# Variants of an antibody Fv against a DUF2283 domain-containing protein

Target, a DUF2283 domain-containing protein: MNDEIKNYEYEDDLDILYINNNPTKQKPISNLVAGNFVIDIGETGKVLGVEIDCASKIFNFPSEQLKNLQTAKVQVMKIGNMLTLGIIITTKMKEHSFQFAIQQESNQTNKIPIASC

Starting Fv, numbered sequentially along each chain: VH: QVQLVQSGAEVKKPGASVKVSCKASGYTGTRSTNNWVRQAPGQGLEWMGWIYPYYDDTNYAQKVQGRVTMTADTSTSTAYMDLRSLRSDDTAVYYCARTSPSYSNRIINVWGQGTTVTVSS VL: DIVMTQTPLSLSVTPGQPASISCKSSQSVVDSNGNTFHYWYLQKPGQPPQLLIYKGSNRFSGVPDRFSGSGSGTDFTLKISRVEAEDVGIYYCMQTLQSPYTFGQGTKVEIK

The predicted pose of the binder on its target:
């Protein structure tokens, strides 16, 4: 229970949400930046954690509720060069699910929307 | 909201050591690097290094390598910078500063008030 | 080390007029994935530095929209569209692409 609660951080002054996916504390060796997402990458391409800048805008979700999250997790699926992040957050026993797709190493315009804080 | 409060001013003789503390309030995670930056009187900013407590990792500027040790006590949310074999050109204001939580995102966004260290014979 | 060179080192500006500060790095501060590790800070008299612009062009929370950052690679510019009295201080650019992290020499901005 307590370890799950510590798997995320929200900085309300900065509107930054970080979701940890790194139970073994493997040190990141690279990153992927797409729009407001910064993804920590470990050995073998494993996603170790995800930072979401301007999180309240990206989720269209009040920052006050992000301050009071009960749980947050990310589920990762890779299909070819497509990386899909499923983000699941819980506020006051209400679950919210979000899905984002990131195309790696592409000359295409398939990008995550960028939000300004 | 995160605030960084540093220990008070220090006066030292050449050859001594100094240990500056930096206590975070409102800071609950260990996933931010704590950076140390110094500024000699009338001069610009000089990065000294960082400690990343979550990964038990440090990175020191080569200029201070071998003389500096950066540590953290997560139970008290306090970071420390120990600088040894002090010289007169170590006279400076020493700032602690922290980054956002991503290992890769390296944005220094919160600064302490600074600690004046004076090294004189 | 990546050397960060600011020009000018000093600016005296009539209130309400624009100001522009250049920062050139000795090598690119953009990584192979296109991530920019360039920042602008303001240090007001007697205060620690405060973040203005991150990742080259993003305004930090609470920074007025008269501040803008632009550039890529080795050439970055901070612009203040209308200088106000509260903007007085020393402006620094910084890179965090590689250790050691380095700052420019600073640009002192004054009101004349």

Nothing was measured experimentally; all structures and effects on binding were computed predictions.

## Heavy asparagine 109 to histidine

Heavy Asn109, in CDR-H3, lay against target Leu14. The binder bearing histidine was predicted to outperform the starting design and became the parent. His109 kept the Leu14 contact and added a hydrogen bond to target Asp13, which probably explained the gain.

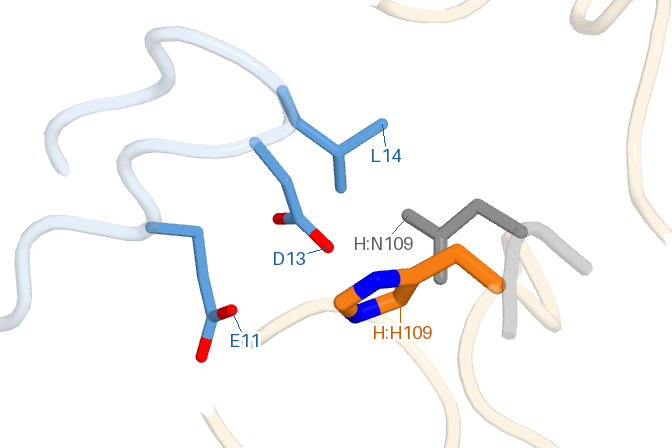
Heavy asparagine 109 (gray) to histidine (orange), with target Glu11, Asp13 and Leu14 (blue). In every panel, a dashed line is a polar contact in that particular model; a bond that most other predictions lack is treated as absent in the text.

## Heavy aspartate 57 to arginine

Heavy Asp57, in CDR-H2, formed a salt bridge with target Lys27. Applied to the parent, arginine strongly disfavored predicted binding and was discarded. The complex could not be modelled reliably, but reversing the charge plausibly turned attraction to Lys27 into repulsion.

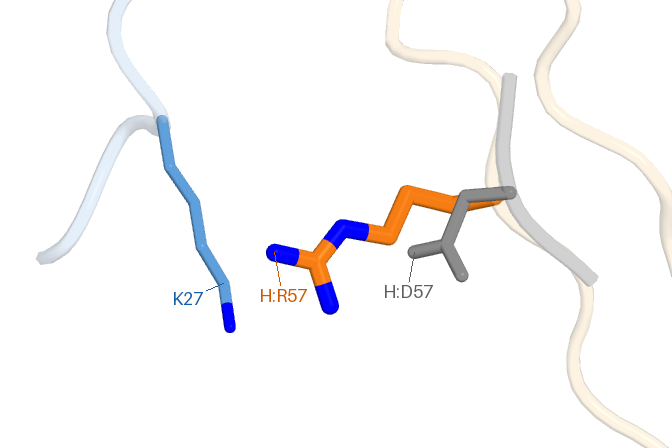
Heavy aspartate 57 to arginine, with target Lys27.

## Heavy serine 104 to asparagine

Heavy Ser104, in CDR-H3, touched target Asn31 and hydrogen-bonded to target Asp40 through backbone and side chain. In this binder, asparagine reduced modelled binding and was not kept. Only the side-chain bond to Asp40 remained, suggesting that the larger amide fitted less well.

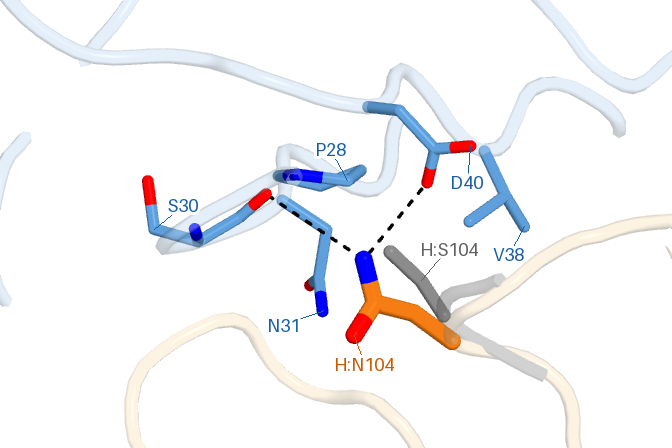
Heavy serine 104 to asparagine, with target Asn31 and Asp40.

## Heavy arginine 31 to phenylalanine

Heavy Arg31, in CDR-H1, held target Glu9 by a salt bridge and a backbone hydrogen bond. It also bonded to the target's Lys6 backbone and touched Tyr18 and Asn20. Phenylalanine was predicted to be a wash, so the parent stood.

The ring lay against target Lys6, Asn7, Tyr18 and Asn20, and heavy Tyr54 reached Asn20. This packing may have offset the lost polar bonds.

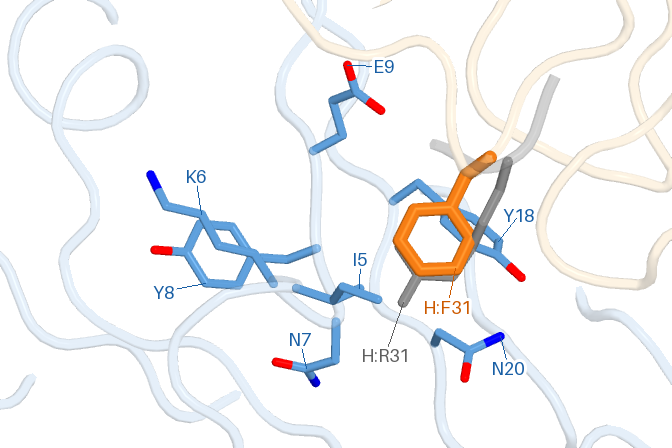
Heavy arginine 31 to phenylalanine, with target Lys6, Asn7, Glu9, Tyr18 and Asn20.

## Heavy arginine 31 to histidine

This round replaced the same arginine, with its bonds to target Lys6 and Glu9. In the histidine variant, predicted recognition of the target was better, and the change was carried forward.

His31 kept the Lys6 backbone bond and contacted target Asn7, Glu9, Tyr18 and Asn20, while heavy Tyr27, Thr28 and Gly29 engaged Glu9. The salt bridge appeared dispensable, and histidine may have combined ring packing with hydrogen bonding that phenylalanine could not supply.

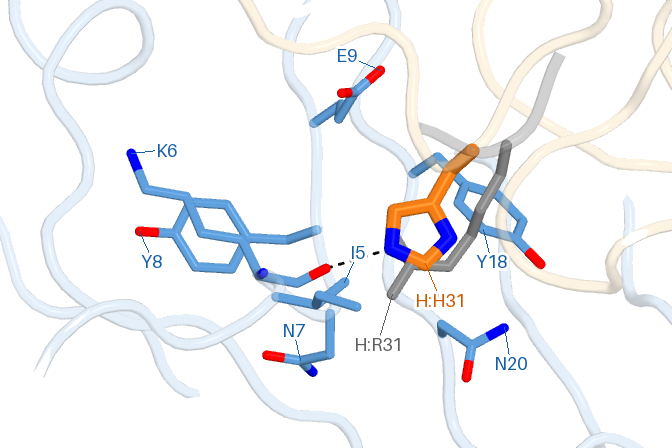
Heavy arginine 31 to histidine, with target Lys6, Asn7, Glu9, Tyr18 and Asn20.

## Heavy glycine 29 to methionine

The backbone of heavy Gly29, in CDR-H1, hydrogen-bonded to target Glu9. The binder bearing methionine was predicted to perform like the parent, which was retained. Met29 made no lasting target contact. Other contacts came and went, perhaps balancing out, with heavy Arg98 gaining a salt bridge to target Glu11.

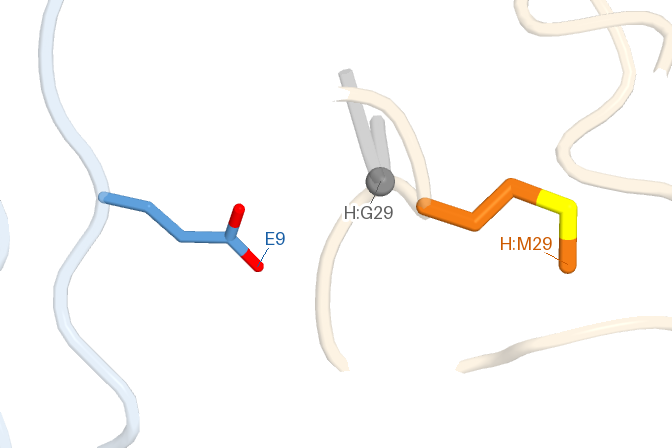
Heavy glycine 29 to methionine, with target Glu9.

## Light tyrosine 54 to threonine

Light Tyr54, a framework residue, rested on target Leu14. Applied to the parent, threonine was neutral for computed binding and was not adopted. The shorter side chain no longer reliably reached the target, suggesting that this contact contributed little.

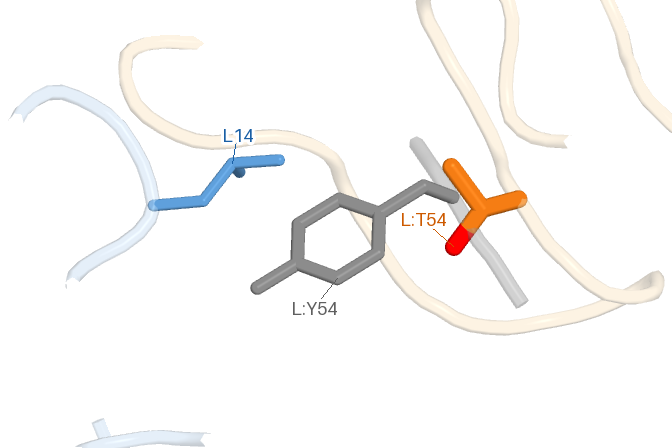
Light tyrosine 54 to threonine, with target Leu14.

## Heavy serine 102 to tyrosine

Heavy Ser102, in CDR-H3, sat against Tyr18 and Glu51 on the target's strands, hydrogen-bonding to the latter. Here, tyrosine reduced predicted binding and was dropped.

Tyr102 additionally touched target Ile16 but lost the Glu51 bond. Hydrogen bonds from heavy Thr28 and Ser104 also disappeared, although heavy Arg98 and His109 gained polar contacts. The bulky ring may have shifted how the loops sat.

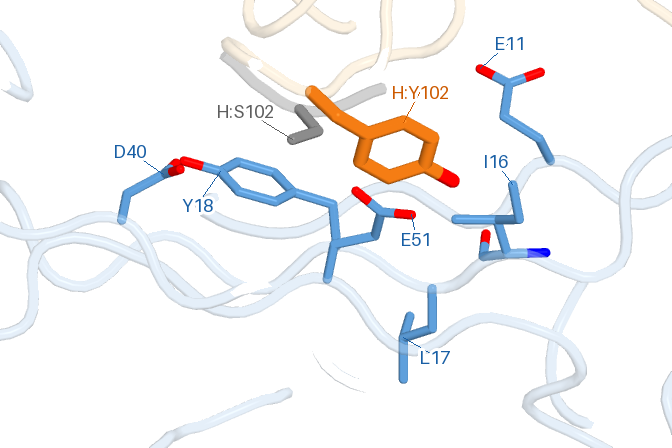
Heavy serine 102 to tyrosine, with target Ile16, Tyr18 and Glu51.

## Light phenylalanine 60 to histidine

Light Phe60, in CDR-L2, contacted target Asp13 and Leu14. Histidine was expected to make little difference and was not kept. It touched the same residues, so either flat ring apparently served.

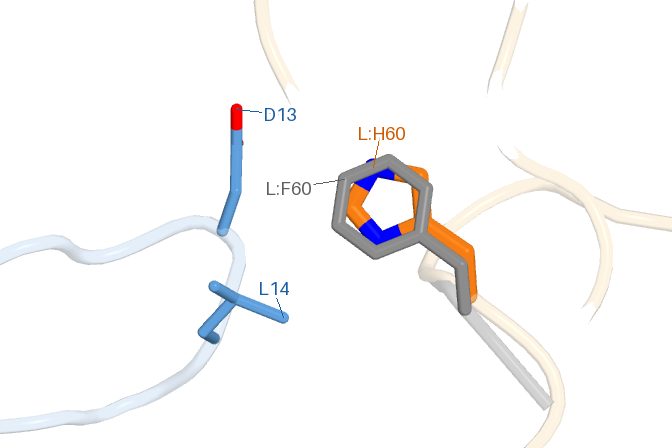
Light phenylalanine 60 to histidine, with target Asp13 and Leu14.

## Heavy serine 100 to alanine

Heavy Ser100, in CDR-H3, only grazed target Leu14 and Ile16. In the alanine variant, modelled recognition was better, making it the parent.

Ala100 remained just as peripheral, so its own contacts did not explain the result. Removing a hydroxyl near nonpolar residues may have helped. Elsewhere, heavy Ser32 bonded to target Glu9, and heavy Ser104 switched its hydrogen bond from target Asp40 to Asn31.

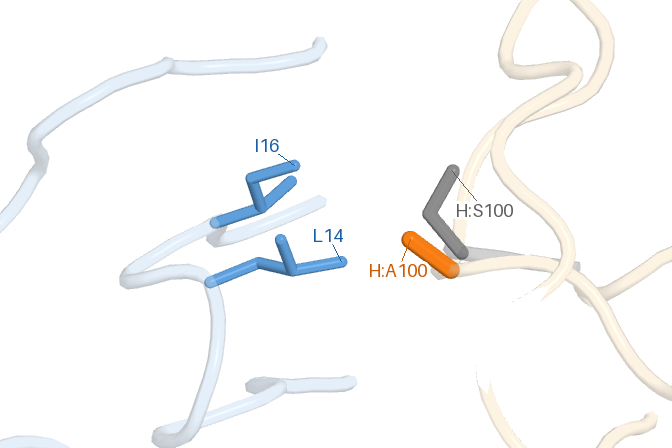
Heavy serine 100 to alanine, with target Leu14 and Ile16.

## Light tyrosine 54 to methionine

Light Tyr54 still lay against target Leu14. The binder bearing methionine matched the parent in the predictions, and tyrosine stayed. Met54 preserved the contact that threonine had lost, yet fared similarly, implying a tolerant position.

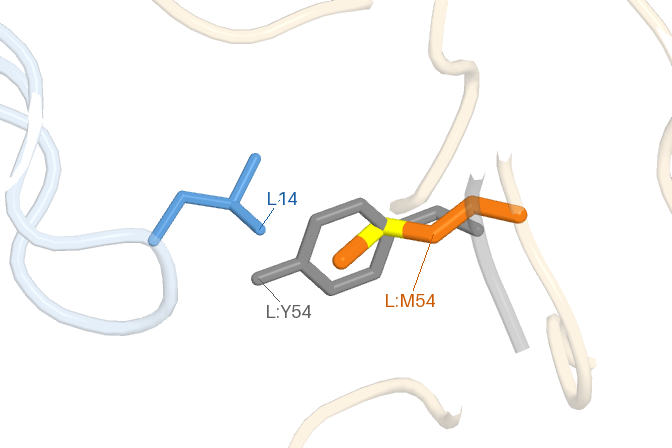
Light tyrosine 54 to methionine, with target Leu14.

## Heavy threonine 30 to tyrosine

Heavy Thr30, in CDR-H1, touched target Ile5 and bonded through its backbone to target Glu9. Introduced into the parent, tyrosine was predicted to be binding-neutral and was set aside. Tyr30 kept these contacts and added a hydrogen bond to target Lys25, perhaps worth little in competition with water.

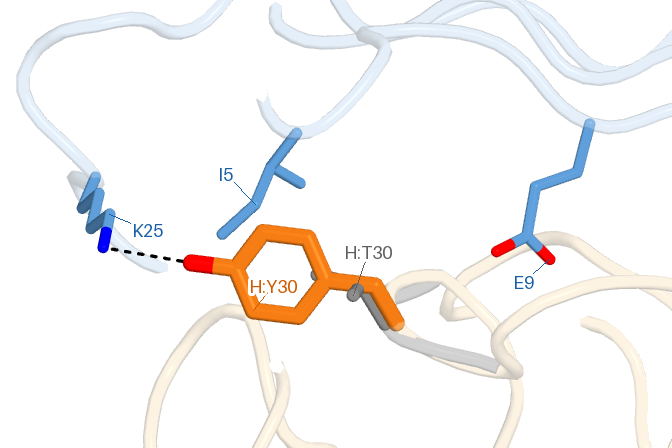
Heavy threonine 30 to tyrosine, with target Ile5, Glu9 and Lys25.

## Heavy tyrosine 54 to phenylalanine

Heavy Tyr54, in CDR-H2, lay against target Asn20 and Lys25, hydrogen-bonding to Asn20 and the Asn22 backbone. In this binder, phenylalanine did not alter computed binding and was not adopted. Phe54 touched the same residues without hydrogen bonds, suggesting that the hydroxyl was dispensable.

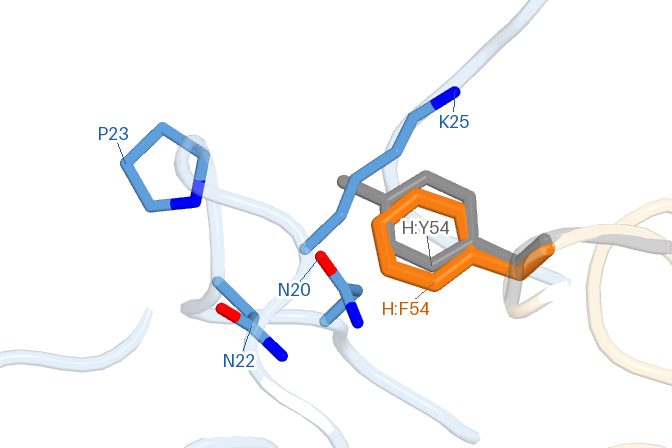
Heavy tyrosine 54 to phenylalanine, with target Asn20, Asn22 and Lys25.

## Heavy serine 102 to glycine

Heavy Ser102 still contacted target Tyr18 and hydrogen-bonded to target Glu51. Glycine was predicted to be an improvement and was kept.

Gly102 only brushed these residues, while heavy Asn105 gained packing against Glu51. Since tyrosine had fared worse than serine, less bulk or more backbone freedom probably helped the loop settle.

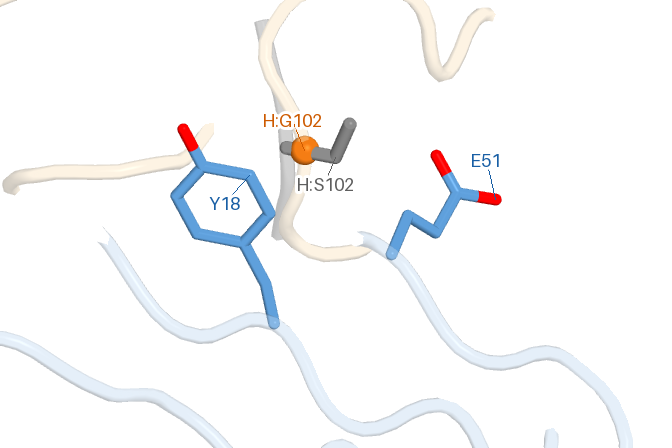
Heavy serine 102 to glycine, with target Tyr18 and Glu51.

## Heavy His31, Ala100, Gly102 and His109 combined

The best design carried these four changes and ranked far above the start in the predictions.

Final sequence: VH: QVQLVQSGAEVKKPGASVKVSCKASGYTGTHSTNNWVRQAPGQGLEWMGWIYPYYDDTNYAQKVQGRVTMTADTSTSTAYMDLRSLRSDDTAVYYCARTAPGYSNRIIHVWGQGTTVTVSS VL: DIVMTQTPLSLSVTPGQPASISCKSSQSVVDSNGNTFHYWYLQKPGQPPQLLIYKGSNRFSGVPDRFSGSGSGTDFTLKISRVEAEDVGIYYCMQTLQSPYTFGQGTKVEIK

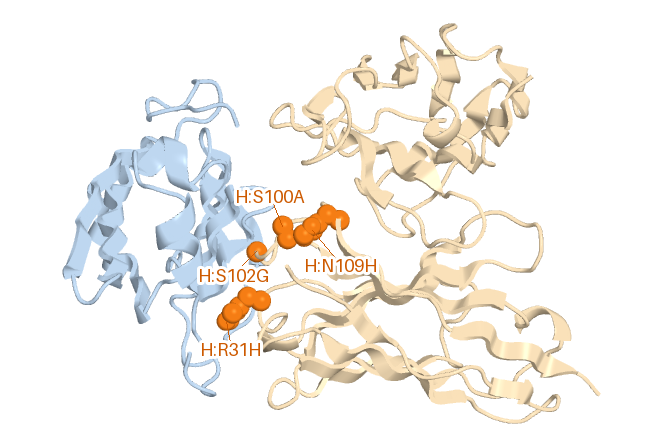
The final complex, with the target pale blue, the binder pale orange and changed side chains as orange spheres.

The predictions favored an interface carried mainly by the heavy chain. In CDR-H1, this meant backbone hydrogen bonds to target Glu9 and a hydrogen-bonding ring, histidine, at position 31. CDR-H2 supplied aromatic rings at 54 and 55, the latter never varied, and an acidic residue at 57 facing target Lys27. In CDR-H3, the predictions preferred small residues (Ala100, Gly102 and Ser104), with His109 beside target Glu11 and Leu14.

Light positions 54 and 60 tolerated the replacements tried near target Leu14, while light Lys55, also unvaried, paired with target Asp53. The features to avoid, by prediction, were added bulk at heavy 102 or 104 and, above all, a positive charge at heavy 57.